The binder, an antibody Fv, covered two helices and the loop between them near the N-terminus of a plasmid stabilization protein from Planctomycetia. This surface mixed a hydrophobic patch with exposed glutamates and arginines. Every structure and binding effect described here came from a prediction model, and none was measured.

Target: MKPTTLHEDAEAELCQALEYYAGQRPGLDGEFRREFEEALKRIRENPLTYAVEDDDGVRYCPLRRFPYTLVYVDLNDCVWVAAMAHQHRRPRYWAIRRPSV

Starting binder: VH: DVQLQESGPSLVKPSQTLSLTCSVTGDSITRDFWSWIRKFPGNRLEYMGFVSSSGFALYNPSLKSRISITRDTSKNQYYLDLNSVTTEDTATYYCANWGFDYWGQGTLVTVSA VL: DIVLTQSPATLSVTPGNSVSLSCRASQSVGEDLHWYQQKSHESPRLLIKYANQLQSGIPSRFSGSGSGTDFTLSINSVETEDFGMYFCQQVYNSASTFGGGTKLEIK

Predicted structure:
């Protein structure tokens, strides 16, 4: 099972969501974290679970109860997460992002 | 396999900053998030917080004014700084990943005049 | 803070017998509860994630159950290597807390 890595802006988006949900209701941040971990496990175990929607190799794993989507690419040596995309962000706002070396 | 090792002083004076290092081997720290946990005398455990691989940190609210967790990807290390310590901060300090699958062996830090 | 109360504080058992350890939360934490074993001079070892998910490498004699406020760690046919401290941890929110522990010792 190959590792997963997040773009630094995807990490920022994840941490900002955790902080936001912690401020909304006790335990909501834990529910969000659990869904994130489950989504990450799904794409790590089978990166091909979600179809490529464009010709750039990008795949989309939506969370079920939260308005966020893991935007990821199946690379040779890792599953790379480009974004924790909130549904209200502009389409493909993450498209400039690139994996680290 | 991933291995974690805590290092730092075993004795710190009250009002000083407690500074610890966690050295990670077997994988890059950029592939996970990294936590600090401490165990007080009497077997009480406390989750302190984590840092992401890119440097974002979230802390236990009880420590938020005194704690800093940082990392250095070039050294594959992450760090705990706890300011203004008192004798109540005497504990064994553990580093661990965010999922709690990997733990260091722990390092006892005594805060004493 | 969410308080986790573990009972009993000490549990004496003859190897081969089965035991159950209790963790009670001061408010509902859903299934967001982990169980750890810690032997003398060792770091904590994660046994169970999310109430009932047995971790890789942990013997099948360990199991977890419960949700909400009442959680149980069960050890079927206790072996001599099982003696030590057991802790529960709630991961329901960022102010994650641990129980006070149950010491499992030889009778």
């Amino acid at each position: 099972m190959k590792p997963t890595t997040l773009h630094e802006d995807a990490e920022a988006e994840l941490c900002q969501a955790l902080e936001y949900y912690a401020g909304q209701r006790p335990g909501l941040d834990g529910e969000f974290r659990r869904e994130f971990e489950e989504a990450l496990k799904r794409i790590r175990e089978n990166p091909l679970t979600y179809a490529v929607e464009d010709d750039d190799g990008v795949r989309y794993c939506p969370l079920r109860r939260f308005p966020y989507t893991l935007v990821y690419v199946d690379l040779n040596d890792c599953v790379w997460v480009a974004a924790m995309a909130h549904q209200h962000r502009r389409p493909r706002y993450w498209a400039i992002r690139r994996p680290s070396v | 396999d991933v291995q974690l090792q805590e290092s730092g002083p075993s004795l710190v004076k009250p009002s000083q900053t407690l500074s610890l290092t966690c050295s990670v081997t077997g994988d890059s720290i950029t592939r996970d998030f990294w936590s600090w946990i401490r165990k007080f005398p009497g077997n009480r455990l406390e989750y302190m917080g984590f840092v992401s691989s890119s440097g974002f940190a979230l802390y236990n609210p009880s420590l938020k004014s005194r704690i800093s967790i940082t990392r250095d990807t070039s050294k594959n290390q992450y760090y705990l700084d706890l300011n203004s310590v008192t004798t109540e901060d005497t504990a064994t300090y553990y580093c661990a990943n965010w999922g709690f699958d990997y733990w260091g062996q722990g390092t006892l830090v005594t805060v004493s005049a | 803070d969410i308080v986790l109360t573990q009972s009993p504080a000490t549990l004496s058992v003859t190897p081969g017998n089965s035991v159950s350890l209790s963790c009670r939360a001061s408010q509902s934490v859903g299934e967001d509860l982990h169980w750890y074993q810690q032997k003398s001079h060792e770091s904590p070892r994660l046994l169970i994630k999310y109430a009932n998910q047995l971790q890789s490498g942990i013997p099948s004699r360990f199991s977890g159950s419960g949700s909400g406020t009442d959680f149980t760690l069960s050890i079927n046919s206790v072996e001599t290597e099982d003696f030590g401290m057991y802790f529960c941890q709630q991961v329901y929110n960022s102010a994650s807390t641990f129980g006070g522990g149950t010491k499992l010792e030889i009778k």

Numbering is sequential along each chain. Binder residues are marked HC (heavy chain) or LC (light chain), and unmarked residues belong to the target.

In the starting model, HC Ser52, Ser53 and Ser54 of CDR-H2 hydrogen-bonded to Glu11. HC Phe33, Phe50, Phe56 and Leu58 lay along the same helix, while HC Trp98 reached Leu18, Arg33 and Phe36. The LC met the connecting loop, Arg34 and Glu37. Each mutant was built on, and compared with, the best design so far, called the parent sequence.

Assuming the binder acquired HC S53E, the complex was predicted to be less stable. The serine had bonded to Glu11 through both backbone and hydroxyl, whereas the glutamate only grazed it. HC Arg31 gained a salt bridge to Glu11, but this apparently did not make up for replacing a hydrogen-bond donor with a like charge.

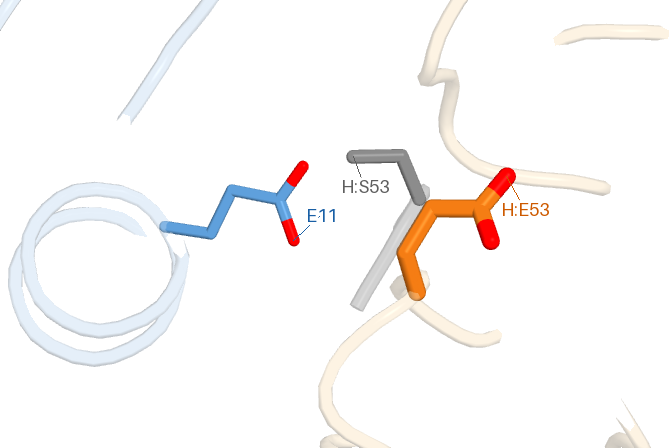
HC S53E beside Glu11, with the old side chain in gray, the new one in orange and target residues in blue. Dashes in these pictures mark polar contacts in a single prediction; the description keeps to bonds found in a majority of the models.

In terms of predicted binding, HC S53H was a large step backward from the parent sequence. The model could no longer place the binder reliably. Histidine can donate a hydrogen bond, but its ring may have been too bulky to approach Glu11 as serine had.

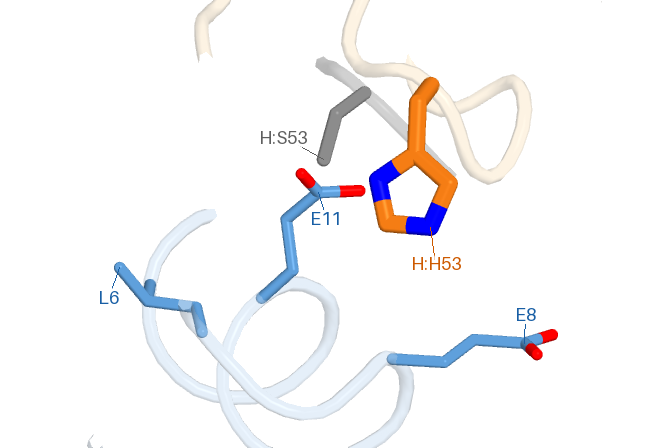
HC S53H with Leu6, Glu8 and Glu11.

The computed affinity of the HC W98L mutant came out far behind that of the parent sequence. This CDR-H3 tryptophan had rested against Leu18, Arg33 and Phe36 and made a backbone hydrogen bond to Arg33. Leucine gave no dependable binding mode, suggesting that a smaller hydrophobic group could not stand in for the broad indole ring.

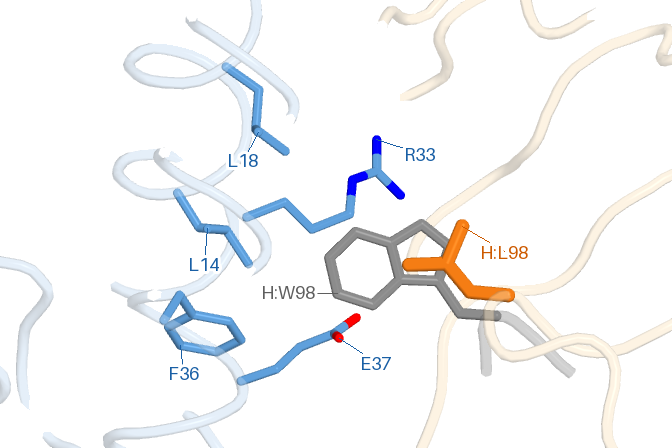
HC W98L with Leu14, Leu18, Arg33, Phe36 and Glu37.

With HC W98Q and LC D32Q together, the complex was expected to be much less stable. The pair removed both the indole and the charge with which LC Asp32, in CDR-L1, had formed a salt bridge to Arg34. No trustworthy arrangement emerged, and the cost could not be divided between the mutations.

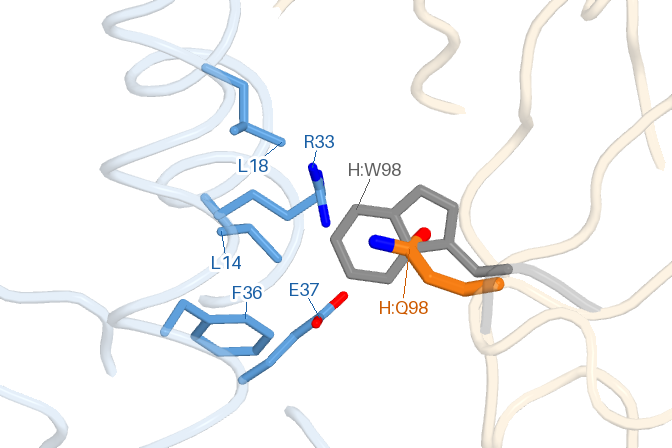
HC W98Q with Leu14, Leu18, Arg33, Phe36 and Glu37.

For modelled binding, HC S54A with LC G30S was an improvement over the parent sequence. HC Ala54 gave up the hydroxyl bond to Glu11 but kept the backbone bond and the contact with Glu8. In CDR-L1, where glycine had made no lasting contact, LC Ser30 hydrogen-bonded to Arg34. HC Phe56 also came to rest against Glu11. The new bond may have helped, but neither mutation was tested alone. Both were carried into the new parent sequence.

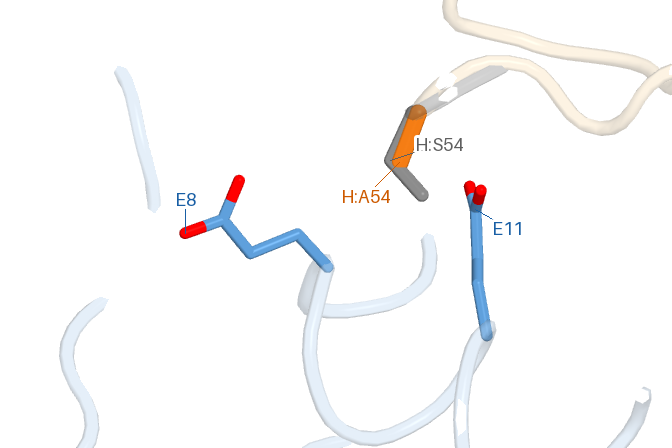
HC S54A with Glu8 and Glu11.

The predicted affinity of the mutant combining HC F33W and LC Y92N fell behind that of the parent sequence. In CDR-H1, HC Trp33 kept the phenylalanine's contacts with Glu11 and Leu14, added a hydrogen bond to Glu11 and reached Cys15, which HC Phe56 no longer touched. In CDR-L3, LC Asn92 stayed against Gly27 and made a backbone bond with Gly30, but lost the tyrosine's packing and hydrogen bond at Pro26. Either crowding on the helix or poorer coverage of the loop could have been responsible.

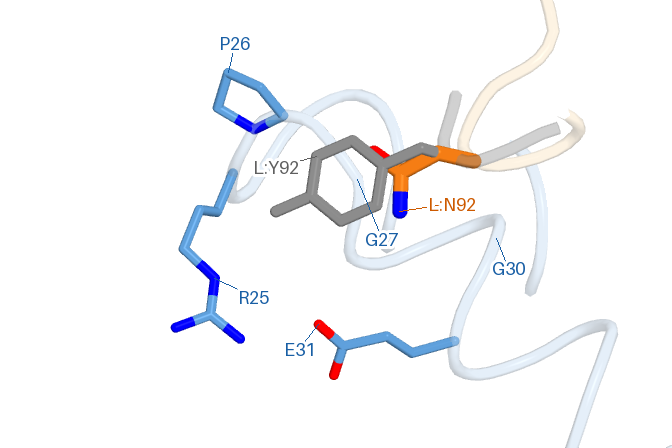
LC Y92N with Arg25, Pro26, Gly27, Gly30 and Glu31.

Once the binder acquired HC F33K, the modelled complex was far less stable, and its geometry became uncertain. Lysine might in principle have paired with Glu11, but it lacked the flat face that phenylalanine had presented to Glu11 and Leu14.

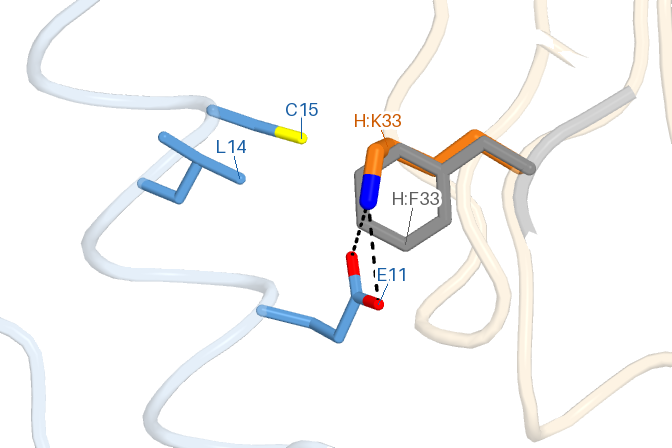
HC F33K with Glu11, Leu14 and Cys15.

As a change to predicted binding, HC W98L on the updated parent sequence was a major setback. This time the binder settled in a different position, with the leucine against His88 and away from Leu18, Arg33 and Phe36. The move suggested that the tryptophan had helped hold the Fv at its original site.

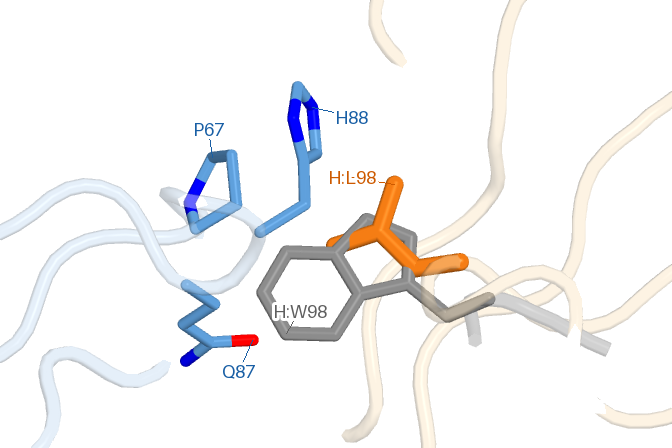
HC W98L with Pro67, Gln87 and His88, the parent binder superposed on the mutant's pose.

Set against the parent sequence, the mutant with HC W98M and LC S96V came out far behind in expected affinity. The binder again shifted. HC Met98 lay against Pro67 and His88, with a backbone bond to the latter, in place of the tryptophan's contacts. LC Val96 in CDR-L3 only brushed His88, where the serine had had no steady partner. The result resembled that of leucine at HC 98, although the valine's share was unknown.

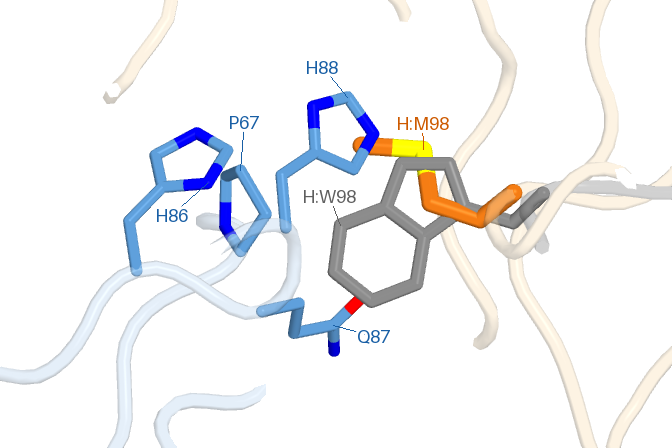
HC W98M with Pro67, His86, Gln87 and His88, the parent binder superposed on the mutant's pose.

Given HC S52Y, the complex was predicted to be much less stable. The serine had hydrogen-bonded to Glu11, and with tyrosine the model found no convincing fit. Tyrosine also carries a hydroxyl, but at the far end of a ring that probably had no room here.

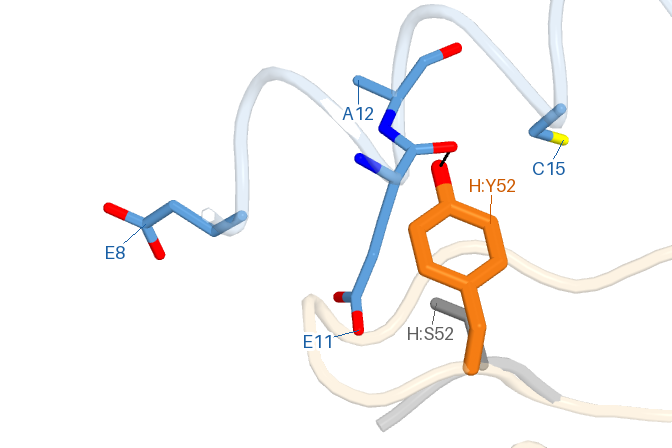
HC S52Y with Glu8, Glu11, Ala12 and Cys15.

In computed binding, HC F33R with LC E31N was neither a gain nor a loss, and the parent sequence was retained. HC Arg33 lay against Glu11 and formed a salt bridge with it, but gave up Leu14. HC Ser52, Ser53 and Ala54 lost hydrogen bonds to Glu11, though HC Ser52 still touched it, and HC Arg31 gained a bond to Thr5. In CDR-L1, the salt bridge that LC Glu31 had made to Arg34 in the parent dwindled to a glancing contact. Gains and losses may have cancelled. Arginine's flat guanidinium group perhaps suited HC 33 better than lysine's amine had, but the accompanying mutation clouded that comparison.

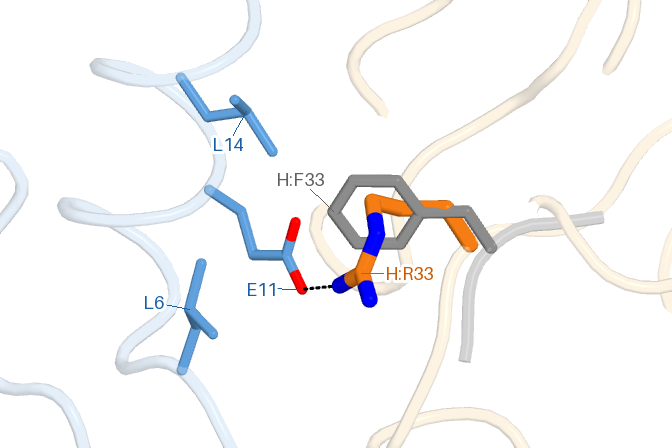
HC F33R with Leu6, Glu11 and Leu14.

The modelled affinity of the mutant carrying HC S52K and HC A54G came out far below that of the parent sequence. Both original residues had bonded to Glu11, the alanine also touching Glu8, and the mutant could not be placed with any certainty. Lysine may have been too long, or glycine may have loosened the loop.

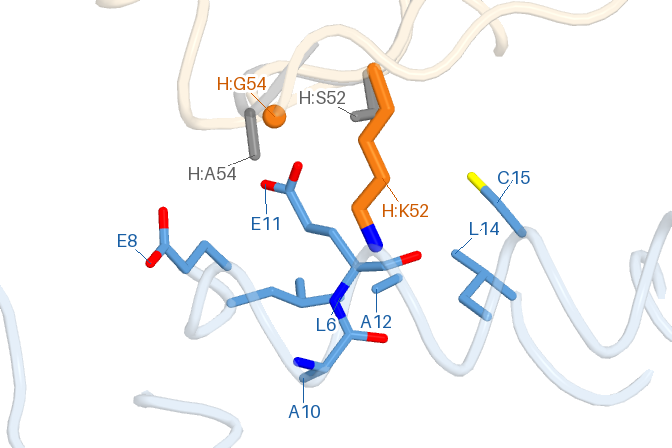
HC S52K and A54G laid onto the parent's pose, with target residues including Glu8, Glu11 and Cys15.

Assuming the binder took on HC S52R alone, the complex was expected to be far less stable. No reliable binding mode remained, even though arginine's charge complemented Glu11, the serine's partner. Taken with the tyrosine and lysine mutants, this pointed to limited space at HC 52.

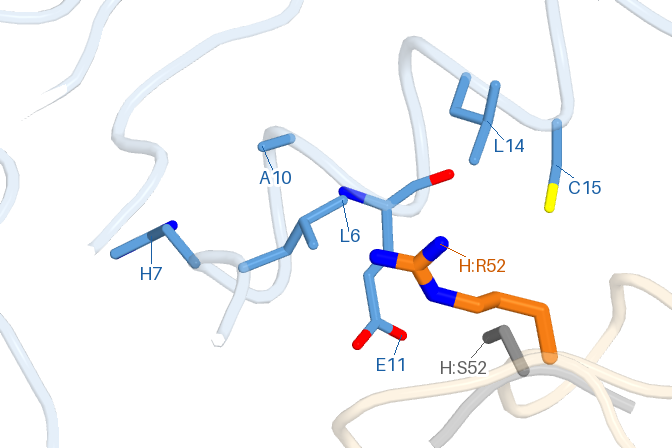
HC S52R laid onto the parent's pose, with target residues including Glu11, Leu14 and Cys15.

In terms of predicted binding, HC L58I was an advance on the parent sequence and was carried forward. This CDR-H2 residue touched Cys15, Leu18 and Glu19 both before and after, while LC Asp32 gained packing against Arg34. The branching of isoleucine may have fitted the helix surface better, but the contacts did not explain the gain.

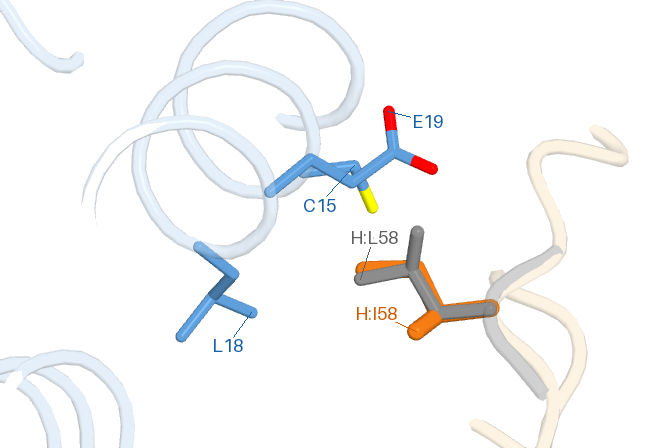
HC L58I with Cys15, Leu18 and Glu19.

The expected affinity of the mutant with HC F33Y and HC W98L trailed far behind that of the new parent sequence. HC Phe33 had covered Glu11 and Leu14, and HC Trp98 had met Arg33 and Phe36, but the mutant had no well-defined position. Since W98L had been very costly by itself, little could be learned about the tyrosine.

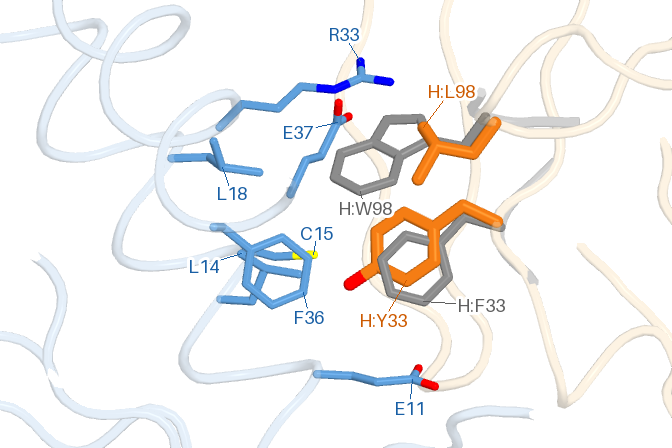
HC F33Y and W98L laid onto the parent's pose, with target residues including Glu11, Leu14, Arg33 and Phe36.

With HC G99P, the complex was computed to be much less stable, and the model was unsure where the binder sat. The glycine had only skimmed Arg33, so lost contact was an unlikely cause. Proline restricts the backbone and removes its amide hydrogen, which may have distorted CDR-H3 beside HC Trp98.

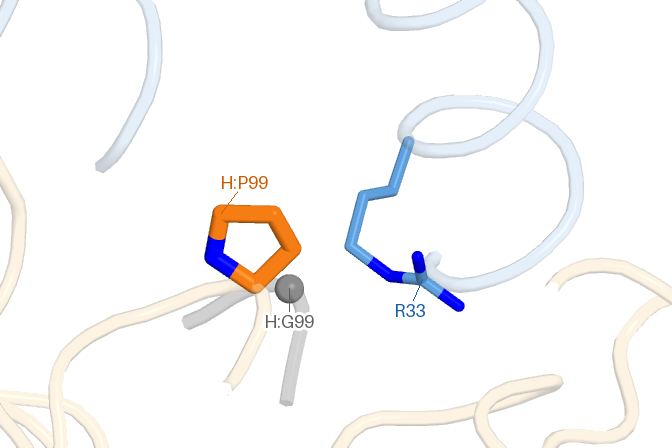
HC G99P with Arg33.

The best design overall carried HC S54A, HC L58I and LC G30S. Its predicted binding was far better than that of the starting binder, and its interface was modelled with confidence.

Final binder: VH: DVQLQESGPSLVKPSQTLSLTCSVTGDSITRDFWSWIRKFPGNRLEYMGFVSSAGFAIYNPSLKSRISITRDTSKNQYYLDLNSVTTEDTATYYCANWGFDYWGQGTLVTVSA VL: DIVLTQSPATLSVTPGNSVSLSCRASQSVSEDLHWYQQKSHESPRLLIKYANQLQSGIPSRFSGSGSGTDFTLSINSVETEDFGMYFCQQVYNSASTFGGGTKLEIK

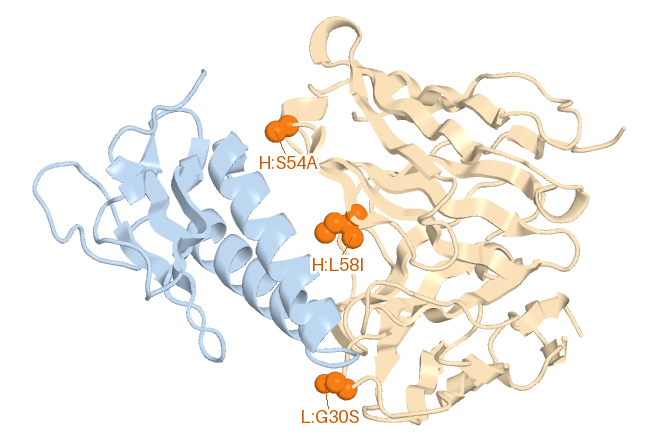
The whole final complex, with the target in pale blue, the binder in pale orange and the side chains that differ from the start as orange spheres.

Against this target, the predictions favored small hydrogen-bonding side chains around Glu11, namely serine at HC 52 and 53, with alanine accepted at HC 54. They favored tryptophan at HC 98 against Arg33 and Phe36, followed by a flexible glycine. The first helix was best covered by hydrophobic residues, with phenylalanine at HC 33 and isoleucine at HC 58, alongside the untested HC Phe50 and Phe56. On the LC, the best model surrounded Arg34 with polar and acidic partners (LC Ser30, Glu31 and Asp32) and kept LC Tyr92 on the loop, although none of these was varied alone. The predictions argued against bulky residues at HC 52 and 53, an acid at HC 53, lysine at HC 33, proline at HC 99 and smaller substitutes for HC Trp98.